Designing a minibinder against trafficking protein particle complex subunit 2-like protein

Our target is trafficking protein particle complex subunit 2-like protein, from Rhabditomorpha. The site is largely helical, mixing hydrophobic and acidic side chains, with contributions from nearby strands and a loop.

Here is the target: MLGVVGFFIYAKENSRLFDSVNPRYAQQLLEIEMFTFCSLDIVDEKSTKASEMFLGQLYNDQKWRSFGYITNTGVRMILVLDATSAASLKDQEIRLIFKRFHGHYCNTISNPFYEIGTPMQSKWLDEGINDLYSISE

And here is the starting binder, 68 residues with two helices: PSPEEERRARARRRIIPAVAQQLLEIGEQILREAAEAGYSPEQLRALERAYIERAHEILNEVRRILYQ

Backbone model:
């Protein structure tokens, strides 16, 4: 069973654009949110040396592992997995997840009435992440 | 990077997770006490979400100060 814990999108100044936690982990919501913030802090450190948008692993503890992705406009995306699932996935699989959600992000901001930097309400993002939560891979 | 910036970077890597850990422990205690006092599941969820929003505000402010 693949332990996808949550997926998060932040603007360049760390305001929350999208925030989803898998209902299976709802009892640990506070813990996951604090872990994700620590992960977000690492993005700036890694992005200064990055040659691509995928940043690889950001932060980890005994329970969780996070992976990062930053767009050329400074939007941050964070995927959180349980530690066991993170060990079983290859980097290429994680890259494909980010590429899919970057595409959903791009579709969302292509709406001419969407104001950049504001919270996102996106059927594409919601459906994509819920599909990922329901798949045990 | 200067020696001063290196010392500051090391400090931030210690301080920010330490603040996050304290916020987690305090929040868990608050939620546990509210549950033991008999607040409804809906009230507990609302309390948890309100706490998370405040915790994010605190962490962002700590970060802002340390990166000045």
């Amino acid at each position: 069973m693949l332990g996808v814990v949550g997926f998060f999108i932040y603007a360049k100044e760390n305001s929350r654009l999208f925030d989803s936690v898998n209902p299976r982990y709802a009892q640990q919501l506070l813990e996951i949110e604090m872990f994700t913030f620590c992960s977000l802090d690492i993005v700036d450190e890694k992005s200064t040396k990055a040659s691509e948008m995928f940043l690889g692993q950001l932060y980890n503890d005994q329970k969780w592992r996070s992976f990062g992705y930053i767009t050329n406009t400074g939007v941050r995306m964070i995927l959180v997995l349980d530690a066991t699932s993170a060990a079983s996935l290859k980097d290429q699989e994680i890259r494909l997840i980010f590429k899919r959600f970057h595409g959903h992000y791009c579709n969302t901001i292509s709406n001419p009435f969407y104001e950049i930097g504001t919270p996102m309400q996106s059927k594409w993002l919601d459906e994509g992440i819920n599909d990922l939560y329901s798949i045990s891979e | 990077p200067s020696p001063e910036e290196e010392r500051r970077a090391r400090a931030r890597r210690r301080i920010i997770p330490a603040v996050a850990q304290q916020l987690l422990e305090i929040g868990e205690q608050i939620l546990r006490e509210a549950a033991e006092a008999g607040y409804s599941p809906e009230q507990l969820r609302a309390l948890e979400r309100a706490y998370i929003e405040r915790a994010h505000e605190i962490l962002n402010e700590v970060r802002r100060i340390l990166y000045q």

Every structure and outcome we will discuss is computed rather than measured. Substitutions are always in the binder, and each candidate is compared with the baseline, the best design so far.

The first candidate, Leu31 to Arg with Ile52 to Met, gives a large loss in predicted affinity. Arginine gives up a faint contact with target Leu30, while methionine, on the second helix, keeps isoleucine's partners, target Leu29, Leu30 and Glu33. These contacts hardly explain so large a drop.

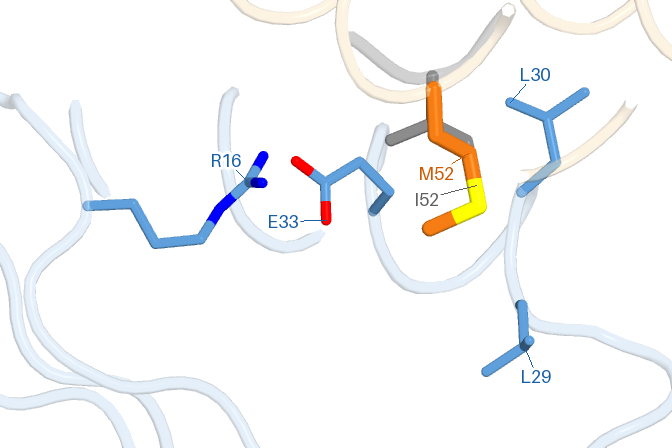
Ile52 to Met near target Leu29, Leu30 and Glu33, with the old side chain gray, the new orange and target residues blue. Here and below, any dashes link polar atoms that lie close in one sampled model; the text follows the consensus of the predictions, so the two can differ.

Next we look at Glu53 to Ser with Asn60 to Leu, and the prediction is essentially unchanged binding. Serine loses the salt bridge to target Arg16, and leucine rests on target Phe37 as asparagine does. That bridge may be dispensable, unless leucine compensates. We keep the starting baseline.

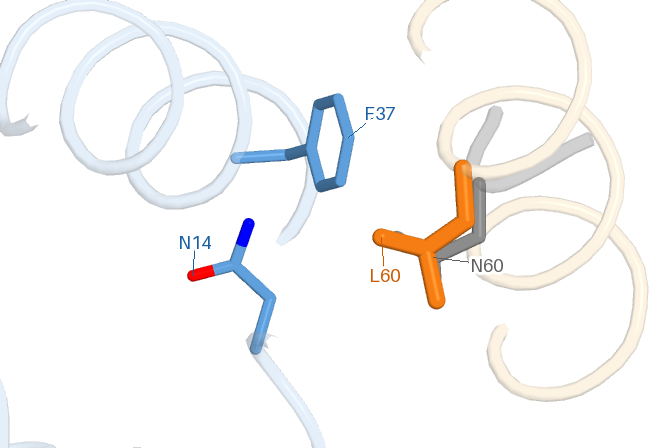
Asn60 to Leu near target Asn14 and Phe37.

After Leu23 to Tyr and Ile52 to Glu, the binder likely binds much more loosely. Position 23 only grazes target Met34 either way. Glutamate gains a salt bridge to target Arg16 but lies near target Asp19 and Glu33, where repulsion plausibly outweighs that gain.

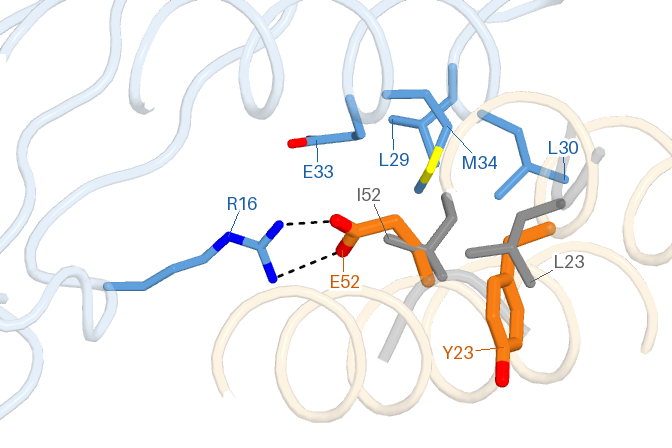
Ile52 to Glu and Leu23 to Tyr near target Arg16, Glu33 and Met34.

Combining Leu24 to Phe, Ile52 to Tyr and His56 to Phe is predicted to render the binder far weaker. Phenylalanine cannot make histidine's hydrogen bonds to target Arg16 and Glu33, and three larger side chains might crowd the interface. No reliable bound structure emerges, so this is conjecture.

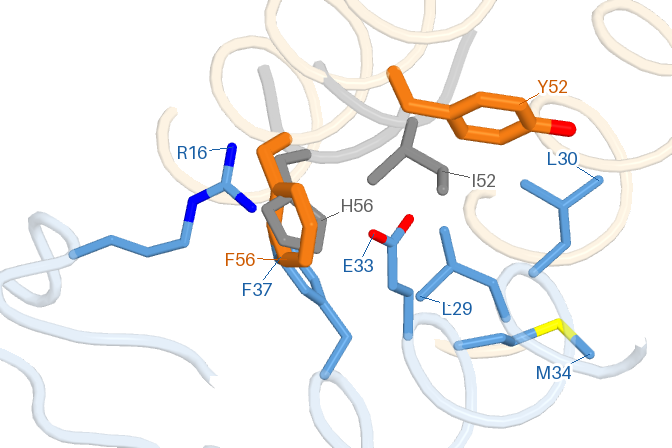
His56 to Phe and Ile52 to Tyr near target Arg16, Leu30 and Glu33.

With Leu24 to Phe, Ile52 to Val and Asn60 to Tyr, computed affinity worsens sharply. Position 24 still lies against target Leu30 and Glu31, and tyrosine adds a hydrogen bond to the backbone of target Asn14. The shorter valine loses target Leu29, one possible cause of the decline.

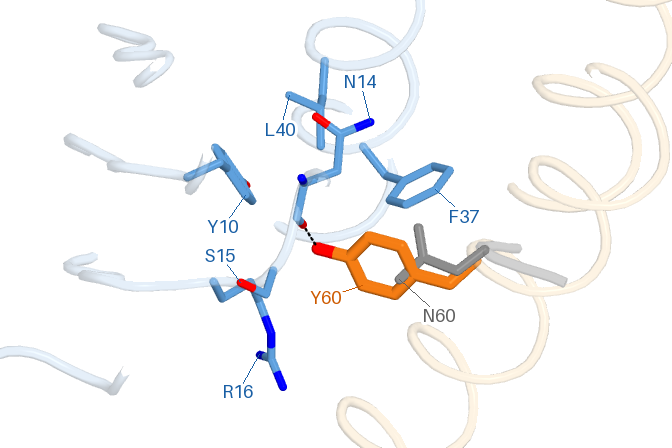
Asn60 to Tyr near target Asn14 and Phe37.

Now consider Leu24 to Phe, Leu59 to Ile and Tyr67 to Ser: modelled binding worsens. Phenylalanine again keeps leucine's partners, and serine drops a marginal contact with target Asp41. Leu59 spans target Met34 and Phe37, whereas isoleucine, branching nearer the backbone, reaches only Phe37.

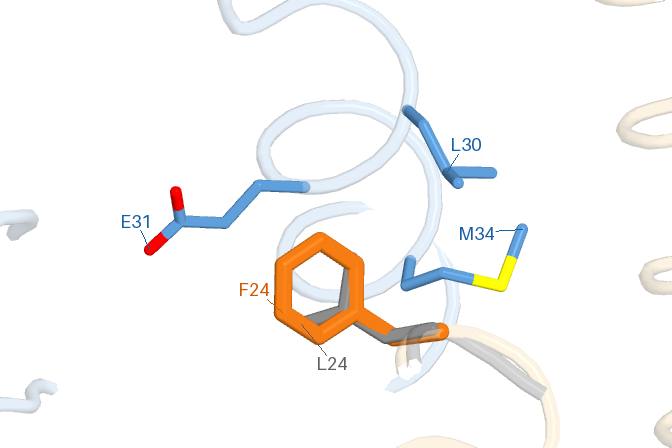
Leu24 to Phe near target Leu30, Glu31 and Met34.

The candidate with Glu48 to Tyr and Glu53 to Asp shows a large predicted loss of affinity. Tyrosine keeps target Leu29 and adds target Leu30 and Glu33, while aspartate loses the bridge to target Arg16. Binder Ala55 and Leu59 both leave target Met34, suggesting that packing suffers further along the helix.

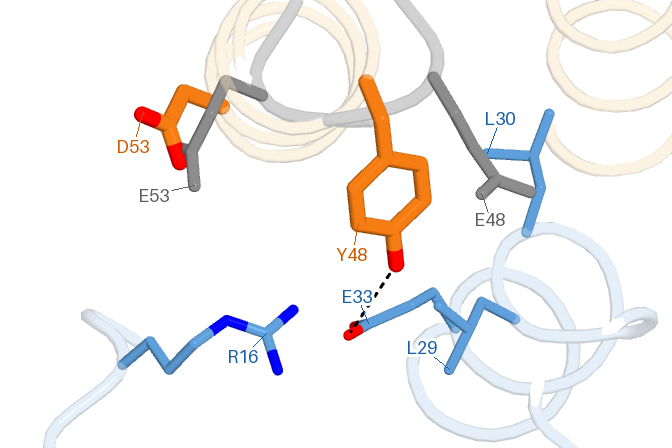
Glu48 to Tyr and Glu53 to Asp near target Arg16, Leu29 and Glu33.

For Glu28 to Leu with Glu48 to Thr, the prediction is reduced binding. Leucine removes a negative charge beside target Glu31 and settles against target Leu30, while threonine still meets target Leu29. That sounds favorable, so the contacts leave this result unexplained.

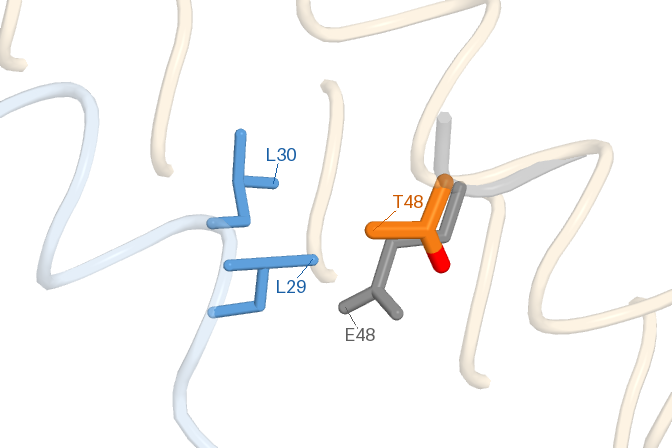
Glu48 to Thr near target Leu29 and Leu30.

After Glu53 to Lys and Leu59 to Val, we expect a looser complex. Lysine loses the bridge to target Arg16, and valine keeps target Phe37 but loses Met34. Since the serine candidate tolerates losing that bridge, the smaller side chain at 59 is the likelier cause, though the charge reversal could contribute.

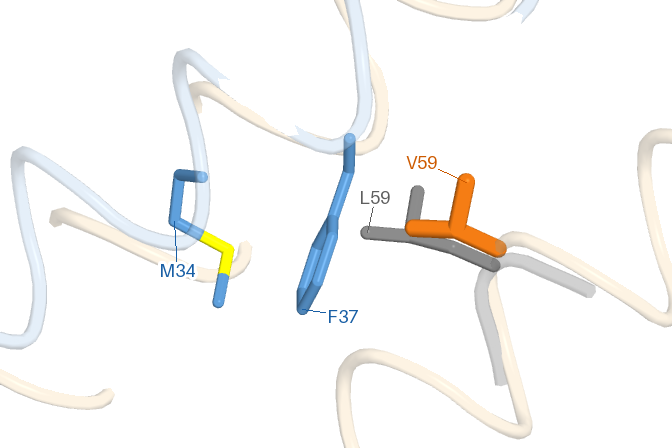
Leu59 to Val near target Met34 and Phe37.

Pro17 to Val with Glu28 to Gln is predicted to make the binder stronger. Valine, like proline, only brushes target Cys38 and Tyr59, but it restores a backbone hydrogen-bond donor to the first helix. Glutamine removes the like charge near target Glu31. Either could help, and both enter the new baseline.

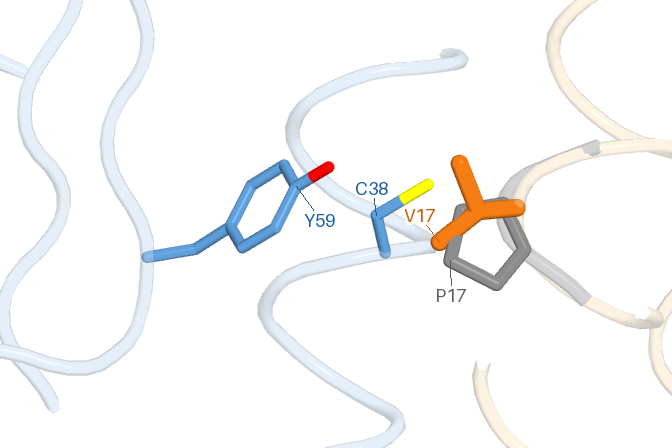
Pro17 to Val near target Cys38 and Tyr59.

With Gln28 to Met, Glu48 to Lys and Arg63 to Tyr, computed affinity falls steeply. Positions 28 and 48 keep their contacts. Arg63, however, forms salt bridges with target Asp41 and Asp44, and neutral tyrosine engages only Asp44. Losing that charge pairing probably matters.

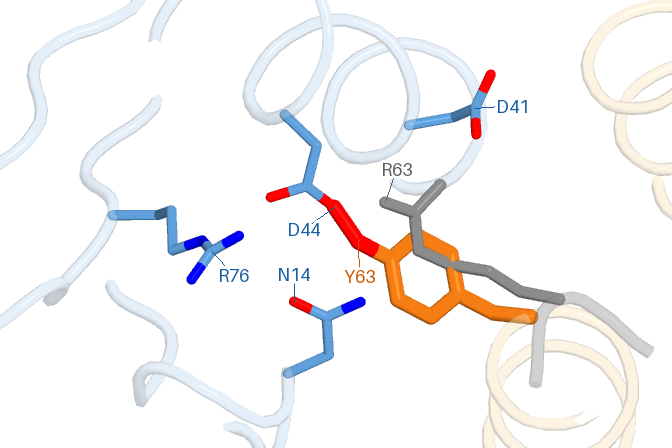
Arg63 to Tyr near target Asp41 and Asp44.

We turn to Glu4 to Arg, Val62 to Leu and Tyr67 to Met: modelled binding improves. None of the new side chains holds a lasting target contact, so the effect may be indirect. Binder His56 and Asn60 do gain hydrogen bonds to the target loop carrying Glu13 and Asn14. All three substitutions carry forward.

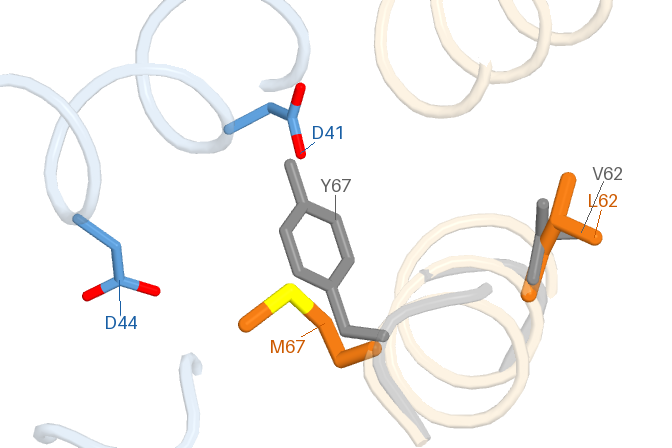
Tyr67 to Met and Val62 to Leu, with target Asp41 and Asp44.

The candidate with Ile52 to Val and Leu59 to Met loses predicted affinity. Methionine preserves the contact with target Phe37, but valine lets go of target Leu29 and Leu30, keeping only Glu33. Isoleucine's extra carbon seems useful for reaching that hydrophobic patch.

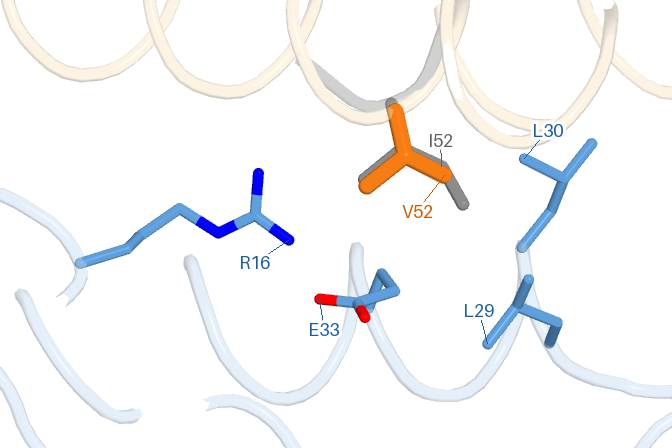
Ile52 to Val near target Leu29, Leu30 and Glu33.

For Arg13 to His with Val19 to Thr, the prediction is enhanced binding. Histidine keeps arginine's contact with target Ile42, lays its ring against target Tyr59 and hydrogen-bonds to target Asp41. Position 19 stays off the interface, making histidine the plausible contributor, though it is not tested alone. Both join the baseline.

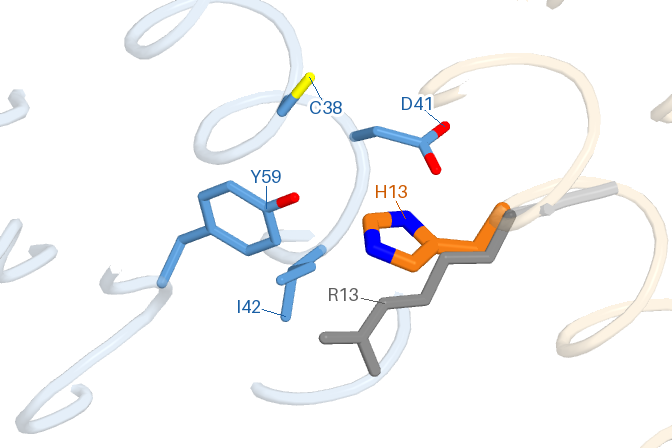
Arg13 to His near target Asp41, Ile42 and Tyr59.

After Pro1 to Asn, His13 to Arg and Gln29 to Glu, the binder is expected to hold less tightly. Positions 1 and 29 remain out of steady contact. Arginine forms a salt bridge with target Glu45 but gives up target Asp41 and Tyr59, again suggesting that histidine fits better.

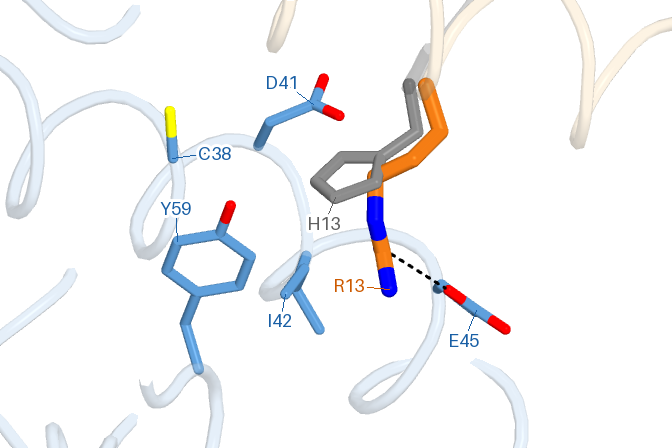
His13 to Arg near target Asp41, Glu45 and Tyr59.

Ile16 to Trp with His56 to Met leaves predicted binding far weaker. Tryptophan retains target Phe37 and Asp41, adding a hydrogen bond to the former's backbone. Methionine loses target Tyr10 and the bond to target Asn14, and binder Asn60 loses its loop bonds too. Disrupting that network may be the cost, although tryptophan's bulk could contribute.

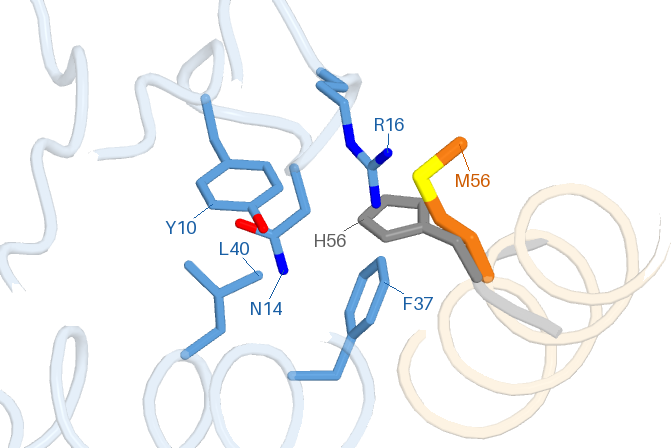
His56 to Met near target Tyr10, Asn14, Arg16 and Phe37.

With Arg12 to Ile and Arg63 to Asn, computed affinity worsens greatly. Isoleucine loses a salt bridge to target Glu45, and asparagine trades the bridges to target Asp41 and Asp44 for a glancing touch on Asp41. These acids appear to need long, positive partners.

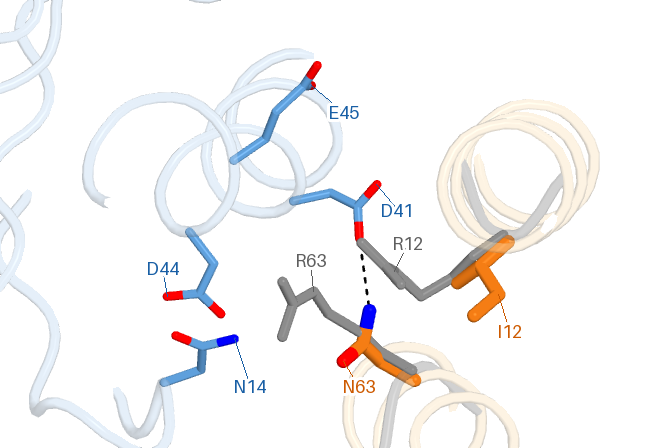
Arg63 to Asn and Arg12 to Ile near target Asp41, Asp44 and Glu45.

Our best design therefore carries Glu4 to Arg, Arg13 to His, Pro17 to Val, Val19 to Thr, Glu28 to Gln, Val62 to Leu and Tyr67 to Met. It is predicted to bind far better than the start, with a confidently modelled interface.

Here is its sequence: PSPREERRARARHRIIVATAQQLLEIGQQILREAAEAGYSPEQLRALERAYIERAHEILNELRRILMQ

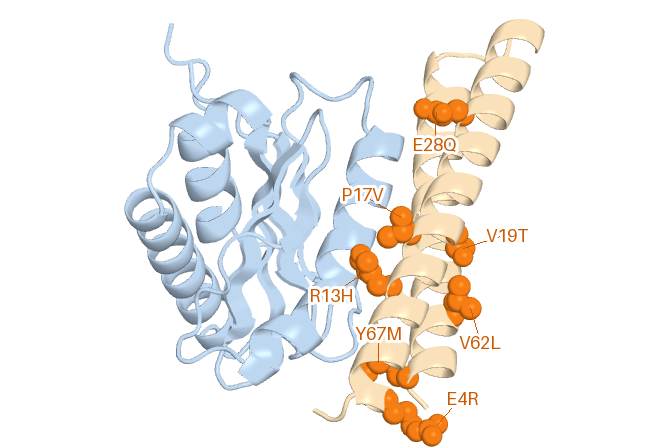
The final complex, target pale blue and binder pale orange, with side chains that differ from the start as orange spheres.

So what does this target want? Substitutions always come in groups here, so lessons about single positions are inferences. The predictions favor aliphatic side chains on the hydrophobic patch: binder Leu24 and Ile52 around target Leu30, and binder Ile16 and Leu59 on target Phe37. They favor hydrogen bonding from binder His56 and Asn60 to the target loop, and from binder His13 to target Asp41. They also favor positive charge, with binder Arg12 facing target Glu45 and binder Arg63 facing target Asp41 and Asp44.

They argue against an acid at binder position 52, shrinking 52 or 59, neutralizing 63, and perhaps proline at 17. Every candidate that introduces Phe, Tyr or Trp is predicted to bind worse, even when the ring makes new contacts.